The target was the catalytic domain-containing protein of a resolvase/invertase-type recombinase from Euryarchaeota, possibly represented here by a single domain. Its site combined hydrophobic helix faces, a short strand and neighbouring loops.

Target sequence: MQPKNEELLKFEGIISELKRRDIVVLTHRPTRWGYVVDAVIPSEKVVILKMPDFFKFGVAMRMLQDLTTKLNGDGYQVLMMPRRKMNAEQISAFCDEISVKSPVLAA

Starting nanobody (VHH) binder: EVQLVESGGGLVQPGRSLTLSCAASGFSISLHILGWYRQAPGKQRELVAAIYFDDPNYADSVKGRFTISRDNAKNSIYLQMNSLRPEDTALYYCAALEIRNFQWYWGQGTQVTVSS

Computed backbone of the complex, before any changes:
Amino acid sequence: MQPKNEELLKFEGIISELKRRDIVVLTHRPTRWGYVVDAVIPSEKVVILKMPDFFKFGVAMRMLQDLTTKLNGDGYQVLMMPRRKMNAEQISAFCDEISVKSPVLAA
Amino acid sequence: EVQLVESGGGLVQPGRSLTLSCAASGFSISLHILGWYRQAPGKQRELVAAIYFDDPNYADSVKGRFTISRDNAKNSIYLQMNSLRPEDTALYYCAALEIRNFQWYWGQGTQVTVSS
């Protein structure tokens, strides 16, 4: 059971930061395989998913592996949004991974 | 070359504590899903704890007793194991998952034996 506003603010924080960077984000997008993904960034070939609960996840991990394999086949890579709150620095670091312009991560 | 090297295992009496460490090299741990798995003789490998950024998750059997943590500056992952029980006896593996391509990296394991 999660507070709606807290989860929405975290996801919206990521979306807002990407928009501030002039990156187009498409949200809640169906795939041709029947999966629905939380966000797609076509310019960077990235899909964002919300982190599943690892410990309820036998089926969820197989589905995640299947979806990731299929997305990789279309040239997309996957990033996972953590389940817990993210501060502004964590949001910025997450978005750096999406832009692939992250020389800061190499340091 | 990617490596994960576990240490800190050993033989301890029930109710005691151990800290497992895992040093990663060849990649930065900051953006991986990091975890500790264990495998007892004759059983399947099972997830014990996982962490992504600062978001830990635990198996029900260890919740409240074990704590996963990481230190990005030392490129290291830890498992603090308190109130150990004989059923915690297992080979413990450090693991990292590269999410982008669903690639797992595994250590070779460190043995934890809890014996009354």
């Amino acid at each position: 059971m999660q507070p709606k506003n807290e989860e929405l603010l975290k996801f919206e924080g990521i979306i807002s930061e990407l928009k501030r960077r002039d990156i187009v984000v498409l949200t809640h997008r169906p795939t041709r395989w029947g999966y629905v993904v939380d966000a797609v960034i076509p310019s960077e070939k990235v899909v964002i998913l919300k982190m599943p609960d690892f410990f309820k996840f036998g089926v969820a991990m197989r589905m995640l592996q299947d979806l990731t394999t299929k997305l990789n086949g279309d040239g997309y890579q996957v990033l996972m949004m953590p389940r817990r709150k993210m501060n502004a620095e964590q949001i910025s670091a997450f978005c750096d991974e999406i832009s692939v312009k992250s020389p800061v991560l190499a340091a | 070359e990617v490596q994960l090297v576990e240490s800190g295992g050993g033989l301890v009496q029930p109710g005691r504590s151990l800290t497992l460490s895992c040093a990663a090299s060849g990649f930065s741990i900051s953006l991986h899903i990091l975890g500790w798995y264990r495998q007892a003789p004759g059983k399947q490998r099972e997830l014990v704890a996982a962490i992504y950024f600062d978001d830990p998750n635990y198996a029900d059997s260890v919740k409240g007793r074990f704590t996963i943590s990481r230190d990005n500056a030392k490129n290291s992952i830890y498992l603090q194991m308190n109130s150990l029980r004989p059923e915690d006896t297992a080979l413990y593996y450090c693991a990292a998952l590269e999410i982008r391509n669903f690639q797992w990296y595994w250590g070779q394991g460190t043995q934890v034996t809890v014996s009354s």

All structures and binding effects described here were computed, and none was measured. Residues are numbered sequentially along each chain, not by an antibody scheme.

The first trial combined I99M and F102T in CDR3. Binder I99 had rested on target V78 and M80, and F102 on the target helix bearing M61, L64, Q65 and T68. With both changes in the binder, predicted affinity fell. No reliable bound arrangement emerged, though threonine was plausibly too small to replace the ring.

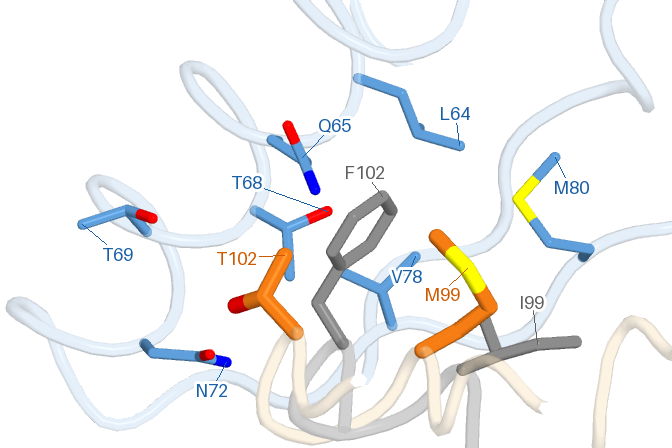
I99M and F102T near target L64, Q65, T68, V78 and M80, with old side chains gray, new ones orange and target residues blue. Throughout, dashed lines are the polar contacts of just the one model drawn; the description keeps to bonds found in a majority of the models.

L31M altered a CDR1 leucine that touched target E97. Judged against the starting sequence, it conferred improved predicted binding and became the working design. Methionine reached target F94 as well as E97, probably through its greater length. The binder also shifted, bringing its L97 against target M61 and giving up contacts from I33 to target M51 and from F53 to target M86.

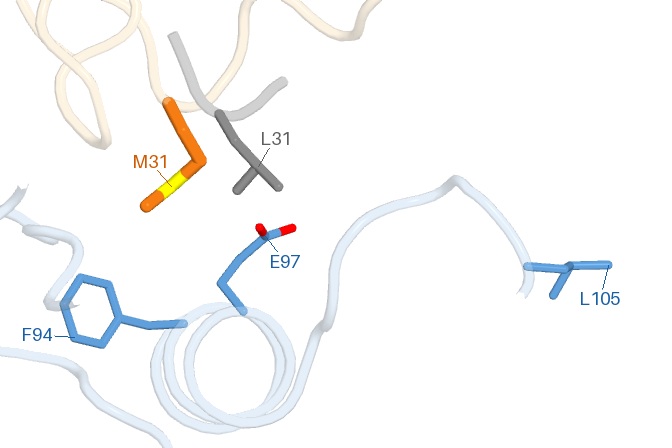
L31M beside target F94, E97 and L105.

D55Y and F102H replaced an aspartate salt-bridged to target R83 and the ring lying on the target helix. Were they adopted, the model indicated, the target would be held far more weakly. The complex could not be placed with confidence. Losing the charge pair or setting a polar ring on hydrophobic surface could each have contributed.

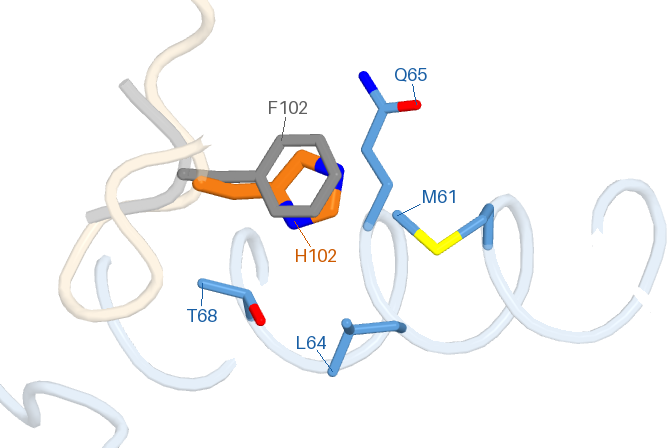
F102H beside target M61, L64, Q65 and T68.

M31Q and Y52N came next. Binder M31 had touched target F94 and E97, while Y52 in CDR2 lay against target M51, M80 and P82 and hydrogen-bonded to the M80 backbone. When the two amides went in, computed affinity dropped steeply. No dependable structure resulted, but both changes removed nonpolar surface that had probably been usefully buried.

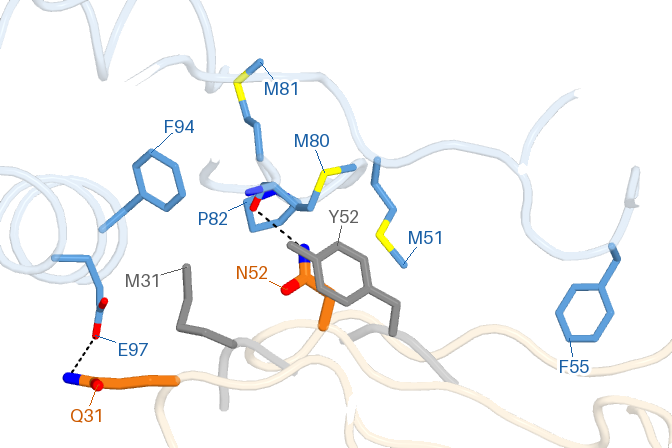
M31Q and Y52N among target M51, M80, P82, F94 and E97.

M31F changed the same methionine, and N57I a CDR2 asparagine that only grazed target F55 and K56. Relative to the working design, the pair conferred greatly improved predicted binding and was carried forward. F31 kept target F94 and E97, I57 met target F54 and F57, and binder I33 gained target F54, M61 and M80 as binder L97 left M61. Fuller coverage of hydrophobic surface was the likely reason, although neither change was tested alone.

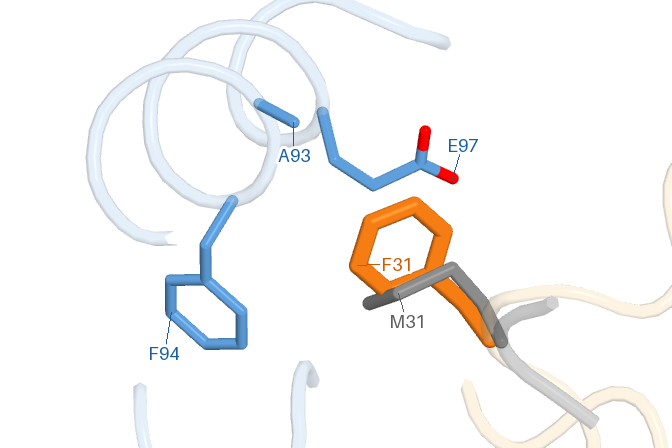
M31F beside target A93, F94 and E97.

Y52W enlarged the ring set against target M51, M80 and P82. With it, the target was expected to be held more weakly. Tryptophan kept those neighbours but hydrogen-bonded to the backbone of target M81 instead of M80, and binder I33 lost target F54. Tyrosine's size and donor position apparently suited the strand better.

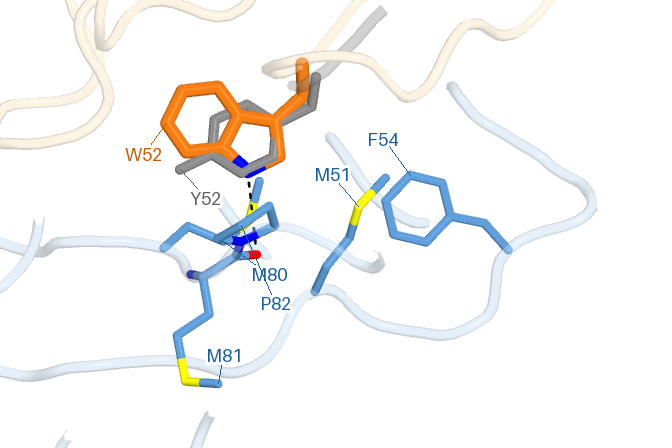
Y52W among target M51, F54, M80, M81 and P82.

I33M and N101R changed a CDR1 isoleucine nestled among target F54, F57, M61 and M80, and a CDR3 asparagine that hydrogen-bonded to target S102 and touched L105. On their introduction, predicted affinity held about level, and neither was kept. M33 lacked the contact with target M80, while R101 lay along target Q77, S102 and L105. The changes may have been individually neutral or may have offset each other.

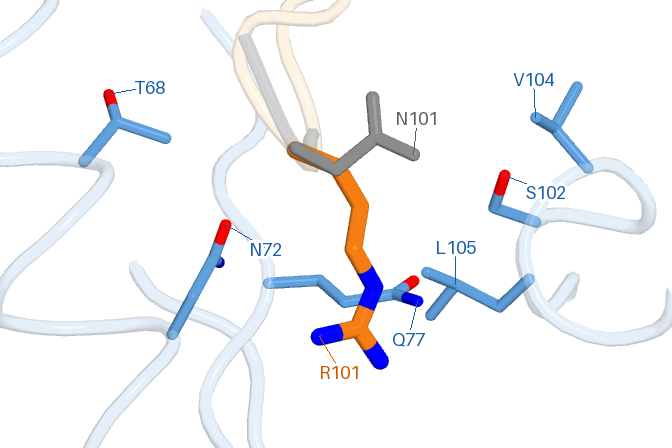
N101R near target Q77, S102 and L105.

I57V shortened the side chain on target F54 and F57, and N101V replaced the asparagine bonded to target S102. Compared with the working design, they conferred better modelled binding, and both were retained. V57 kept its aromatic partners, and V101 met target Q77 and S102. Binder Y52 gained target F54, and binder R100 gained target K101 and S102. Closer packing perhaps outweighed the hydrogen bonds lost, which included those from binder E98 to target S102 and from R100 to target Q77.

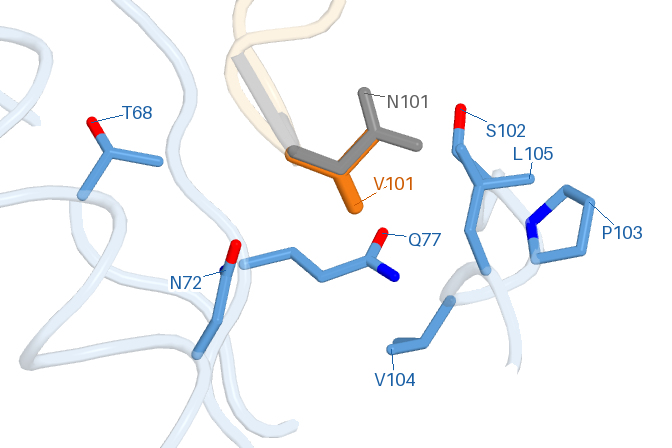
N101V near target N72, Q77, S102 and L105.

R100W replaced a CDR3 arginine that formed a salt bridge with target E97, hydrogen-bonded to the backbone of target E97 and V100, and lay along Q77, L79, K101 and S102. Its own backbone bonded to target N72 and V78. Had the change been adopted, the predicted hold would have been far weaker. Tryptophan touched target V46, Q77, V78 and K101 and hydrogen-bonded to Q77, but this seemed a poor exchange for the arginine's polar network.

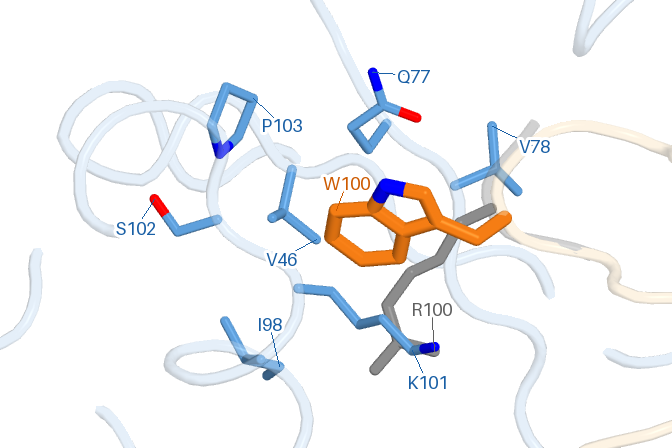
R100W among target V46, Q77, V78 and K101.

I33L and F102V altered the isoleucine in the target's phenylalanine and methionine cluster and the ring on its helix. Once both were in place, computed affinity fell sharply. L33 missed target M80, and V102 kept target Q65 and T68 but lost M61 and L64. Hydrogen bonds gained elsewhere apparently could not repay the missing hydrophobic contact.

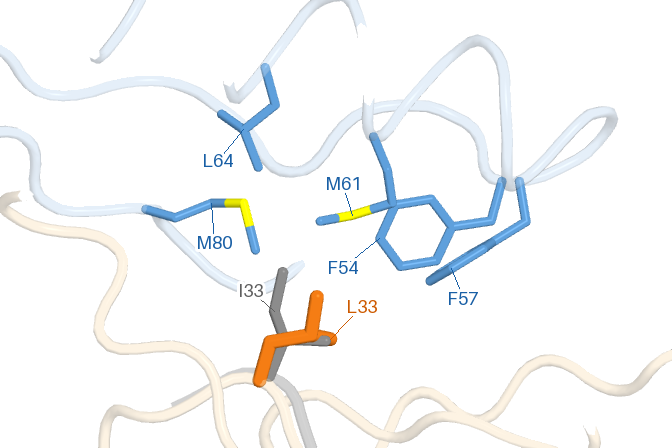
I33L among target F54, F57, M61 and M80.

F53V and Q103L changed a CDR2 ring resting on target P82 and R84 and a CDR3 glutamine with no lasting partner. Against the working design, they conferred essentially no change in predicted binding and were set aside. V53 retained target P82, and L103 merely brushed target V104, suggesting that neither position bore much load.

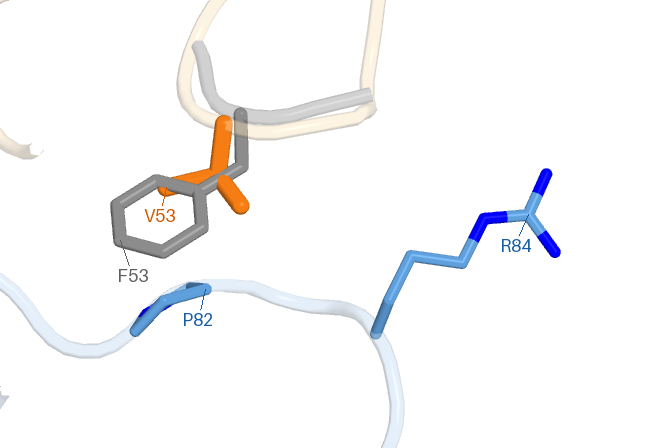
F53V beside target P82 and R84.

F53Y and F102S changed that same CDR2 ring and the one spanning target M61 to T68. With these, the target was predicted to be held less tightly. Y53 touched only target P82, S102 reached only target Q65 and T68, and binder F31 lost target F94. Withdrawal from target M61 and L64 was again a plausible cost.

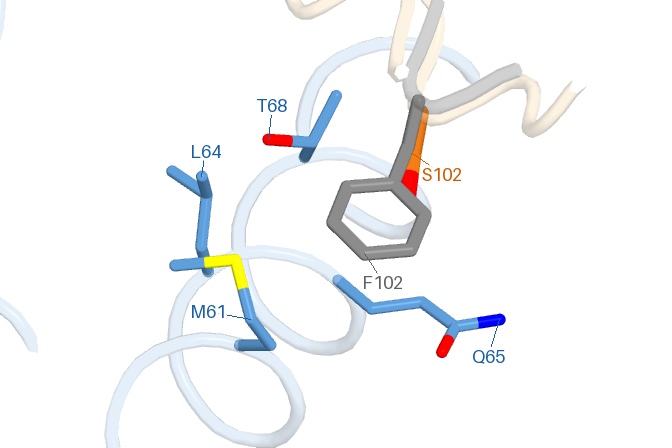
F102S beside target M61, L64, Q65 and T68.

V57G and V101N replaced the valines lying on target F54 and F57 and on target Q77 and S102, respectively. When they entered the binder, modelled affinity declined greatly. N101 hydrogen-bonded to target S102, but glycine made no persistent contact, and binder I33 lost target F57, M61 and M80. Removing the side chain at binder position 57 may have loosened the whole hydrophobic cluster.

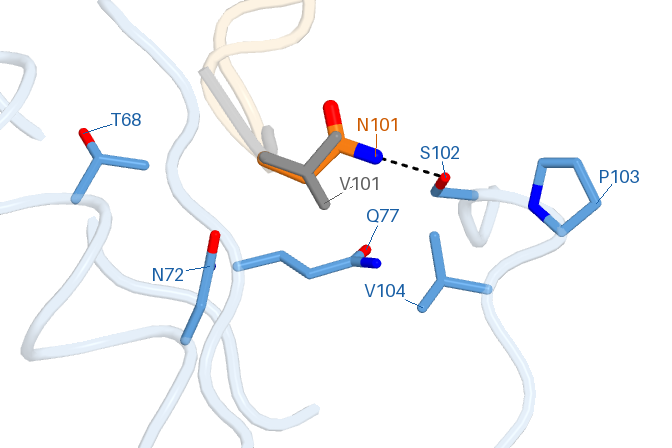
V101N near target N72, Q77 and S102.

Y52F removed the hydroxyl from the tyrosine bonded to the target M80 backbone, while F102Y added one to the ring on the target helix. Judged against the working design, they conferred much diminished predicted binding. No trustworthy arrangement was obtained, so a lost hydrogen bond and an awkwardly placed hydroxyl remained conjectures.

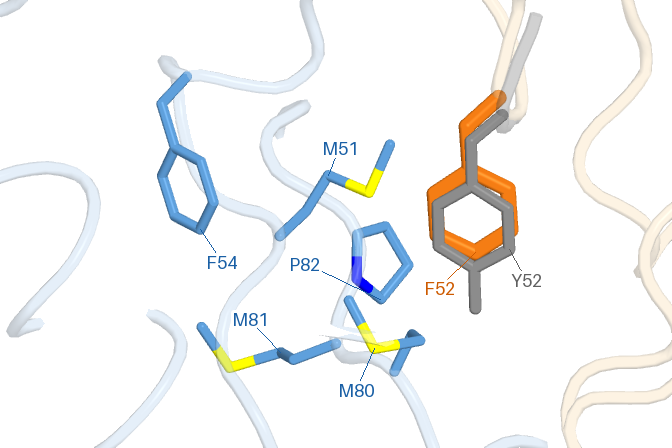
Y52F among target M51, F54, M80 and P82.

E98M and F102W changed a CDR3 glutamate touching target S102 and the phenylalanine on target M61, L64, Q65 and T68. Were they adopted, the target was expected to be held far more weakly. M98 moved to target L105, and W102 kept the helix contacts. However, binder I33 lost target F57, and binder R100 lost packing against target L79 and V100, suggesting that the larger ring might have displaced its neighbours.

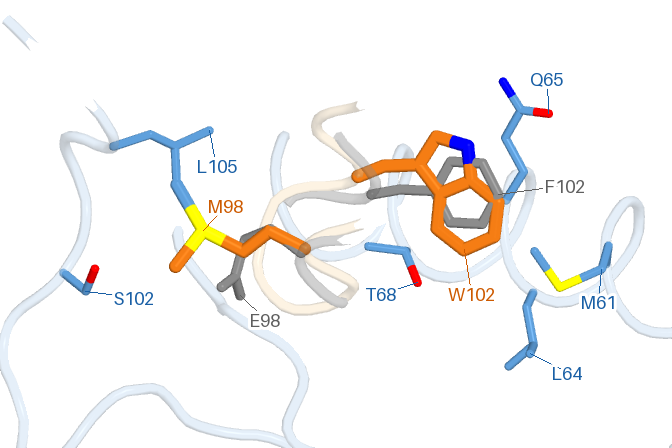
E98M and F102W near target M61, L64, Q65, T68, S102 and L105.

V101T and F102Y introduced hydroxyls where valine had met target Q77 and S102 and phenylalanine had met the helix. With both present, predicted affinity fell. T101 only skimmed its neighbours, while Y102 kept the helix contacts and hydrogen-bonded to the target M61 backbone. The new bonding may not have repaid the cost of stripping water from polar groups.

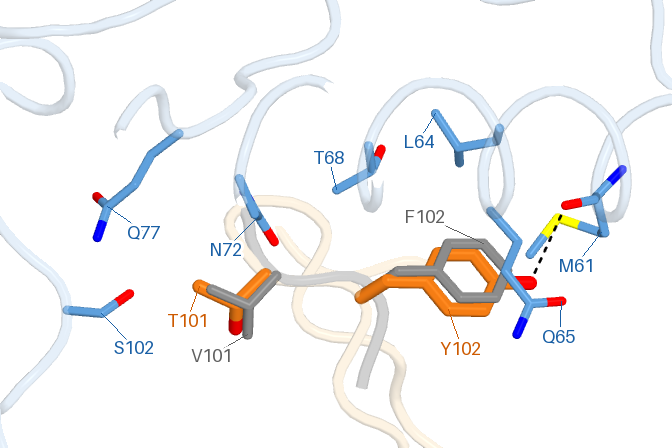
V101T and F102Y near target M61, L64, Q65, T68, Q77 and S102.

The best design overall carried L31F, N57V and N101V relative to the start. It had a confidently modelled interface and was predicted to bind far better than the starting nanobody.

Final sequence: EVQLVESGGGLVQPGRSLTLSCAASGFSISFHILGWYRQAPGKQRELVAAIYFDDPVYADSVKGRFTISRDNAKNSIYLQMNSLRPEDTALYYCAALEIRVFQWYWGQGTQVTVSS

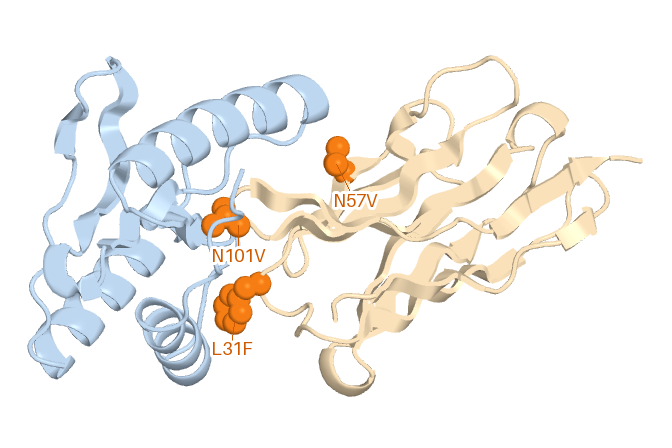
The final complex, with the target pale blue, the binder pale orange and side chains differing from the start as orange spheres.

The predictions favored hydrophobic coverage combined with well-placed polar bonds. The coverage came from binder F31 on target F94, binder I33 and V57 around target F54 and F57, binder I99 on target V78 and M80, and a compact nonpolar V101 beside target Q77 and S102. Phenylalanine appeared best at binder position 102, against target M61 and L64. Every smaller, larger or more polar replacement fared worse, although each came with a second change.

The clearest preferences, each isolated by a single change, were for tyrosine over tryptophan at binder position 52, bonding to the target M80 backbone, and arginine over tryptophan at position 100, pairing with target E97. Binder positions 53 and 103 seemed more permissive. The predictions argued against tryptophan at 52, 100 or 102, against glycine at 57, and against trading hydrophobic packing for additional polar groups.